Biochemist: What surface does this nanobody cover on phospholipase A2 AP-PLA2-I from Acanthaster planci?

The target is: NLYQFGKMVMCLGNLNVLEGLEYNGYGCYCGRGGKGTPLDDTDRCCKQHDECYERATDEMGCWSIETYATTYDYTKSKVSGKCTIKCKLESDYSRFTIRKKCKAFICECDRIGAQCFADKRSTFNRSLISYTKDKC

The starting binder is: QLQLVESGGGLVQPGGSLRLSCEASGFTVSGFVMAWYRQAPGKQRELVAAIDSDGETGYADSVKGRFTISRDNAKNTVYLQMNSLRPEDTAIYYCAKEMGFIYHPGKLYWGKGTPVTVSS

A model of the two together, with the target as the first chain:
Amino acid sequence: NLYQFGKMVMCLGNLNVLEGLEYNGYGCYCGRGGKGTPLDDTDRCCKQHDECYERATDEMGCWSIETYATTYDYTKSKVSGKCTIKCKLESDYSRFTIRKKCKAFICECDRIGAQCFADKRSTFNRSLISYTKDKC
Amino acid sequence: QLQLVESGGGLVQPGGSLRLSCEASGFTVSGFVMAWYRQAPGKQRELVAAIDSDGETGYADSVKGRFTISRDNAKNTVYLQMNSLRPEDTAIYYCAKEMGFIYHPGKLYWGKGTPVTVSS
């Protein structure tokens, strides 16, 4: 779910809660919907993450609400200050777990997105926080 | 029905302190990211402080070391302790319930705000 995604973003990027919230509404693609050319690498991460969720609904049979509300299983560990995130594989879920294909796929969307944000943090532009989408 | 009611604002001299309260109903504050925003006249609303369900906190650089966000789960209330207040802290302060960290597909829920004026 989106809370779990936020925790991945904070761990991988070594960010506090406020810095995690700064991604909401960033650029043209972070947050609700999106159009136009992504403004920078961070905005491109958001576009790619949006596209991963679209694949969840279009190709994996997931419901739109699952992309932000399903609770998946993952591990978070820090070794020598380096955060590692690992999503539980579909095959490792209990046979009684419903929607485990979607849980595994959505977790991986979030992991890849969070890693993208961390990899591109050096060019994060605070002037793009809460960007006016009309300019896209 | 979801409600957020801020209180504790007022007029205070520079260097003074105020404690803002945000009482929530219709949901449990410990289950969400809760945040304080402020909006000064003629400026955009800005994020000031946040606390997540694990109790981790974050602060804007302009208030770090002076403001403390906390919550009392028994009272379903979030607080903002504001110390060493400066005239630039003058704003309407809003409590907000965040649906998640990243991507808010739904509406952000705000309180009505509580005004804070820091002046001689």

Structural biologist: A largely helical patch near the target's N-terminus, where Tyr3, Met10, Val17 and Leu21 offer hydrophobic surface beside charged Lys7. Numbering is sequential along each chain, not an antibody scheme. Every structure and binding effect here is computed, not measured.

Biochemist: What does the substitution F101M do in CDR3?

Structural biologist: Phe101 lies against the target's Tyr3, Gly6, Lys7, Met10, Val17 and Leu21. Methionine is computed to be unfavorable. The variant has no reliable placement, but a flexible chain may fill this site less well than a ring.

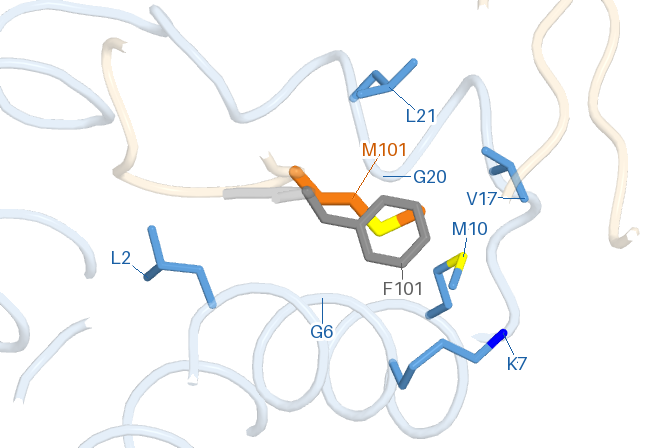
F101M near target Gly6, Met10, Val17 and Leu21, with the old side chain gray, the new orange and the target blue. Throughout, dashed lines are the polar contacts of just the one model drawn; the text goes by what most predictions agree on, which may be fewer bonds.

Biochemist: And D54F, Y59I and Y103I together?

Structural biologist: In CDR2, Asp54 bonds to target Tyr3 and Lys7, and Tyr59 grazes Leu18. CDR3's Tyr103 touches target Leu2, Gly31 and His49 and hydrogen-bonds to Asp50. The predicted effect is negative. The new contacts are uncertain, though losing polar bonds could contribute.

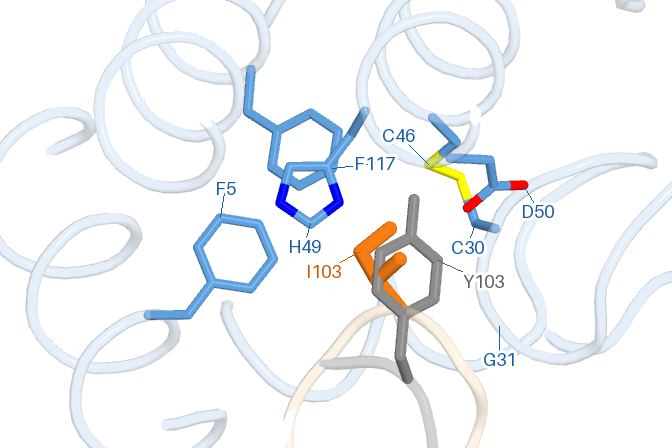
Y103I near target Gly31, His49 and Asp50.

Biochemist: What about V33L with F101T?

Structural biologist: Val33, in CDR1, shares target Tyr3 and Leu21 with Phe101. The pair comes out behind in the prediction, without a clear pose. Threonine may be too small and polar to replace the ring.

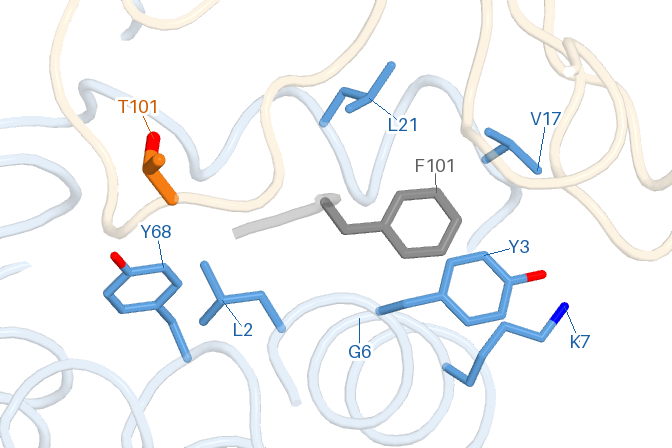
F101T, overlaid on the earlier pose, near target Tyr3, Val17 and Leu21.

Biochemist: How does I102F fare?

Structural biologist: Ile102, in CDR3, rests on target Phe5 and Tyr23. Phenylalanine is predicted to be advantageous, making this the running best. It finds no consistent contact, however, and Phe101 loses target Val17, so the contacts don't explain the gain.

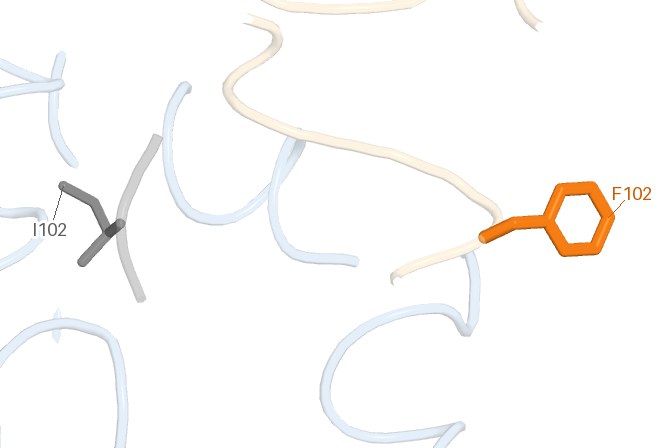
I102F, with the old binder overlaid on the new pose and no target residue close enough to draw.

Biochemist: On that background, V33L and M99D?

Structural biologist: Val33 meets target Tyr3 and Leu21, while CDR3's Met99 brushes Leu2. This is computed to be unfavorable, with no dependable geometry. Crowding at 33 or a charge near hydrophobic surface could be responsible.

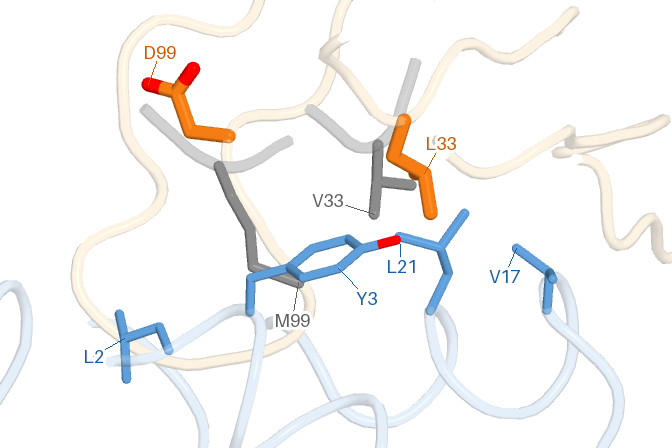
V33L and M99D near target Leu2, Tyr3 and Leu21.

Biochemist: What of D54Y, T57M and E98I?

Structural biologist: Asp54 forms a salt bridge with target Lys7, Thr57 skims target Asn16 and Val17, and CDR3's Glu98 leans on target Leu21. The variant is predicted to be severely damaging. Its placement is unresolved, but tyrosine cannot keep the salt bridge, which may matter.

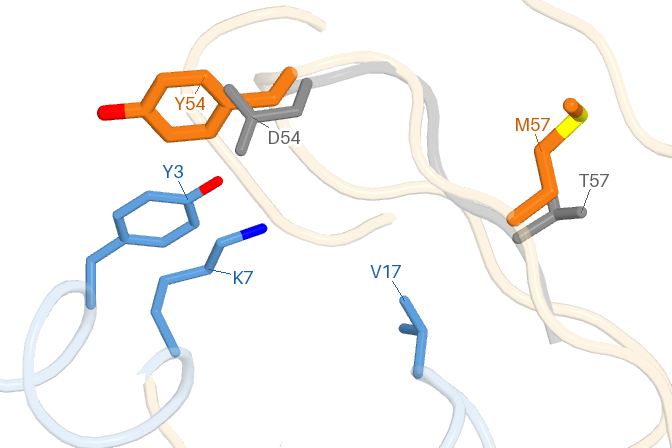
D54Y and T57M near target Tyr3, Lys7 and Val17.

Biochemist: And D52L with E98D?

Structural biologist: CDR2's Asp52 touches target Tyr3 and Val17 and also pairs with Lys7; Glu98 contacts target Leu21. The predicted effect is negative. No trustworthy pose emerges, though leucine removes a charge pair and the shorter aspartate might not reach Leu21.

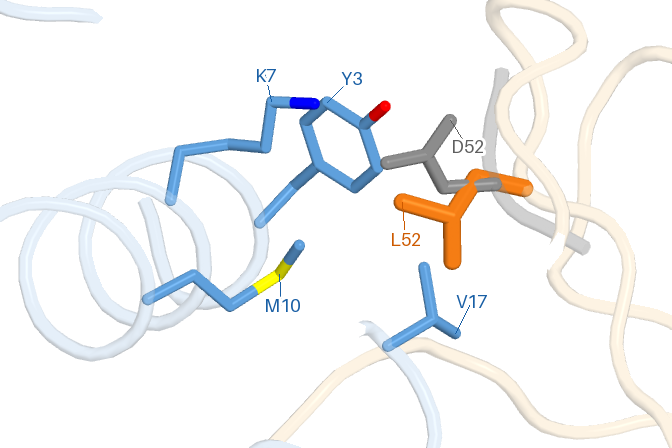
D52L near target Tyr3, Lys7 and Val17.

Biochemist: How about D52P, S53R and D54P?

Structural biologist: Both aspartates pair with target Lys7, and Ser53 hydrogen-bonds to target Tyr3. This comes out far behind in the prediction, with its contacts undetermined. Two prolines could distort CDR2, and the now positive segment could repel the lysine.

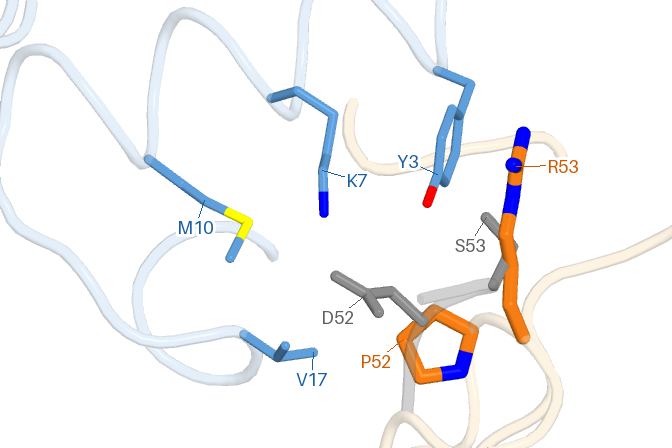
D52P and S53R near target Tyr3 and Lys7.

Biochemist: What happens with A50F, G58Y and E98R?

Structural biologist: In CDR2, Ala50 sits on target Val17, and Gly58 lightly meets Asn16, Val17 and Leu18. Glu98 lies on target Leu21. The combination is computed to be strongly unfavorable and cannot be placed reliably. Three larger side chains may overfill the interface.

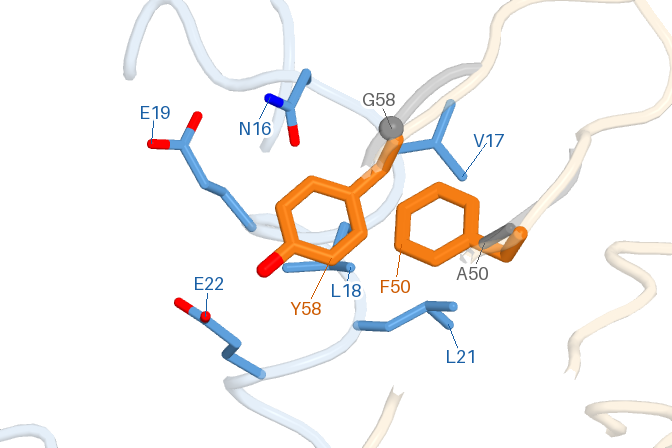
G58Y and A50F, overlaid on the earlier pose, near target Asn16, Val17 and Leu18.

Biochemist: And S53T, D54Y and G58R?

Structural biologist: Ser53 engages target Tyr3, Asp54 pairs with target Lys7, and Gly58 borders target Val17. The predicted effect is strongly negative. The pose is doubtful, but a lost salt bridge and bulk at 58 are again plausible causes.

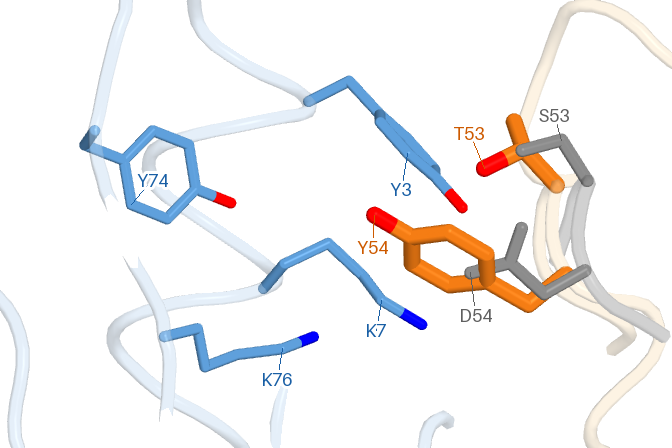
D54Y and S53T, overlaid on the earlier pose, near target Tyr3, Lys7, Tyr74 and Lys76.

Biochemist: What about Y59R with F101Y?

Structural biologist: In the running best, Tyr59 grazes target Leu18 and Phe101 holds no persistent contact. The pair is computed to be favorable and is carried forward. Tyr101 covers target Tyr3, Gly6, Met10, Val17, Gly20 and Leu21, while Arg59 skims target Asn16 and Leu18, and Ala50 eases off Val17. A seated ring may explain the gain, though neither substitution is isolated.

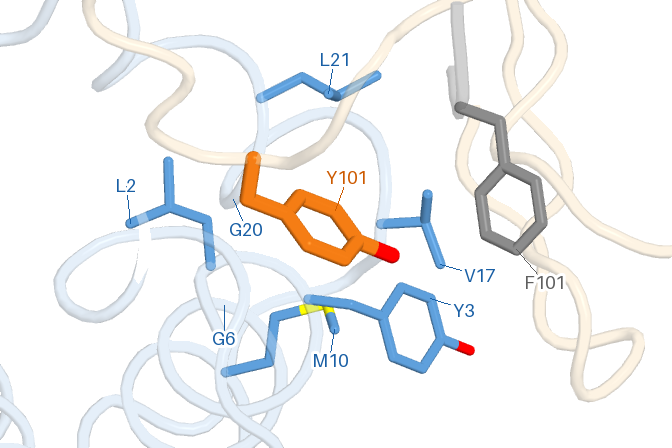
F101Y, with the old binder overlaid on the new pose, near target Tyr3, Met10, Val17 and Leu21.

Biochemist: Then A50F, R59Y and E98R?

Structural biologist: Ala50 now only brushes target Val17 and Leu21, Arg59 lightly touches target Asn16 and Leu18, and Glu98 still meets Leu21. This is predicted to be highly damaging, leaving no credible pose. A50F and E98R recur here, again suggesting crowding or an unsuitable charge reversal.

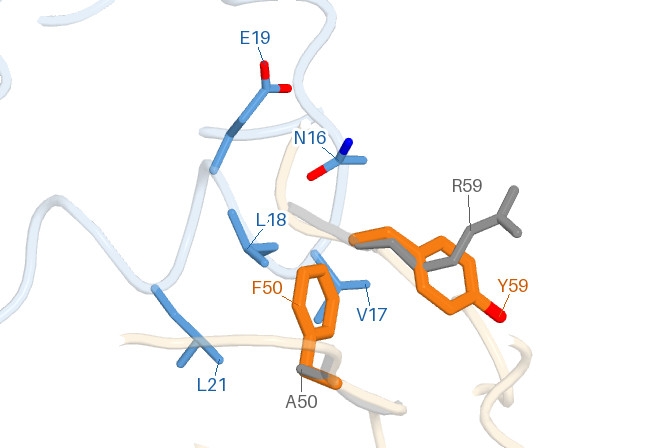
A50F and R59Y, overlaid on the earlier pose, near target Val17, Leu18 and Leu21.

Biochemist: How do E56I, Y101F and P105G fare?

Structural biologist: CDR2's Glu56 just reaches target Lys7 and Val17, Tyr101 occupies the hydrophobic site, and CDR3's Pro105 touches target Tyr68. The variant comes out far behind in the prediction. Its contacts are unclear; losing the acid or the proline's rigidity might be costly.

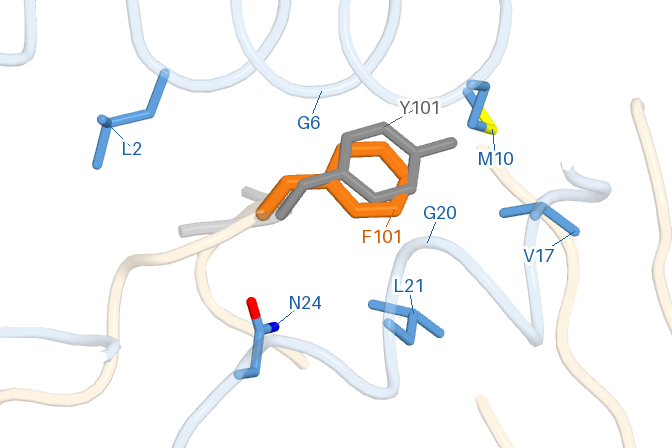
Y101F near target Met10, Val17, Leu21 and Asn24.

Biochemist: And E56N alone?

Structural biologist: Glu56 has only those glancing contacts with target Lys7 and Val17. The predicted effect is strongly negative, with no settled pose. Such light contact hardly explains it, but asparagine and isoleucine both remove a charge that may attract Lys7 from a distance.

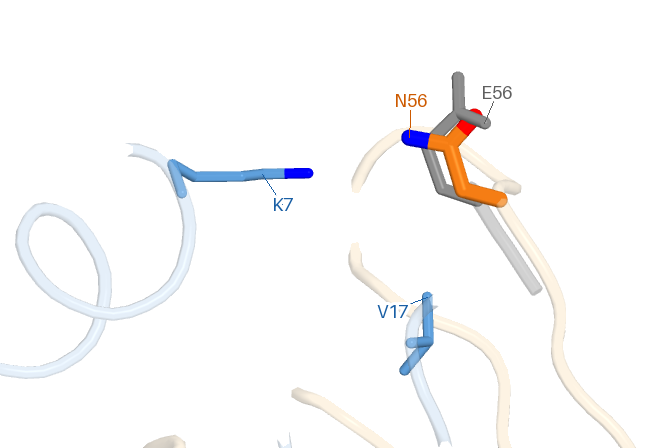
E56N near target Lys7 and Val17.

Biochemist: What of S53I, Y101F and L108T?

Structural biologist: Ser53 hydrogen-bonds to target Tyr3, Tyr101 fills the site around target Met10, and CDR3's Leu108 has no regular partner. This comes out far ahead in the prediction and becomes the running best. Ile53 lies against Tyr3 with a backbone hydrogen bond, Phe101 keeps the tyrosine's contacts, and Thr108 stays unengaged. Pro105 gains target Asn24 and Gly25. Added hydrophobic packing may help, but credit cannot be assigned, and Y101F also appears in a losing variant.

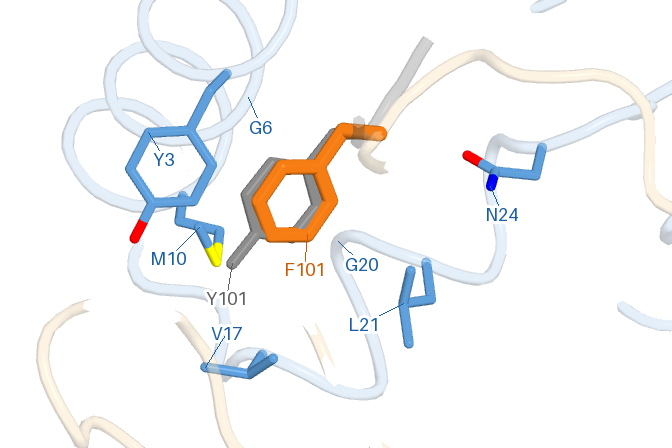
Y101F near target Tyr3, Gly6, Met10 and Leu21.

Biochemist: And A50M?

Structural biologist: Ala50 lightly touches target Val17, Leu18 and Leu21. Methionine is computed to be strongly unfavorable. No pose is convincing, but together with the phenylalanine variants, this suggests there is little room here.

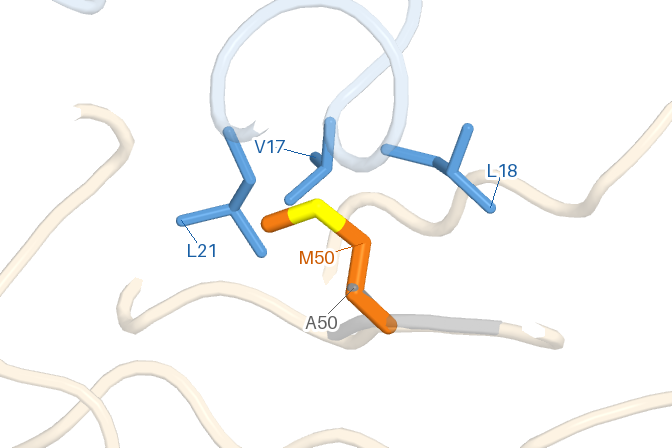
A50M, overlaid on the earlier pose, near target Val17, Leu18 and Leu21.

Biochemist: Which design is best overall?

Structural biologist: The one carrying S53I, Y59R, I102F and L108T, with Phe101 restored. It comes out far ahead of the start in the prediction, with a confidently modelled interface.

Its sequence is: QLQLVESGGGLVQPGGSLRLSCEASGFTVSGFVMAWYRQAPGKQRELVAAIDIDGETGRADSVKGRFTISRDNAKNTVYLQMNSLRPEDTAIYYCAKEMGFFYHPGKTYWGKGTPVTVSS

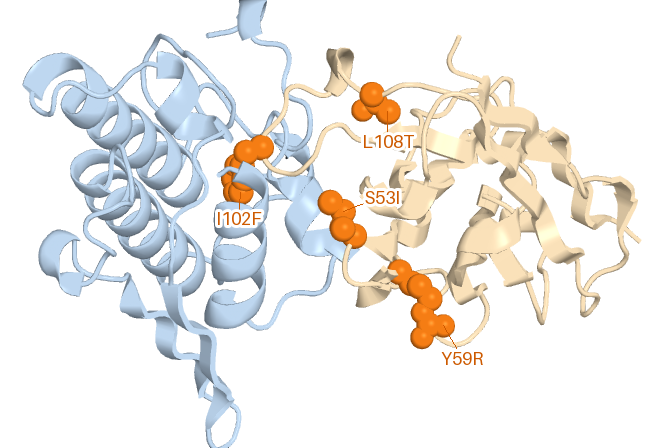
The final complex, with the target pale blue, the binder pale orange and side chains differing from the start as orange spheres.

Biochemist: So what does this target want from a binder?

Structural biologist: The predictions favor two aromatic residues in CDR3: one at 101 over the target's Met10, Val17 and Leu21, and Phe102, which in this design reaches target Phe5, Val9, Tyr23 and Phe117. Binder Gly100 and Phe102 make backbone hydrogen bonds to target Asn24, while binder Val33, Glu98 and framework Leu47 surround target Leu21.

In CDR2, they favor acids at 52, 54 and 56 near target Lys7, with isoleucine at 53 against target Tyr3. They argue against enlarging Ala50, removing the ring at 101 or neutralizing Glu56. Replacing Asp52, Asp54, Gly58 or Glu98 in the binder also looks risky, though that evidence comes only from combined substitutions.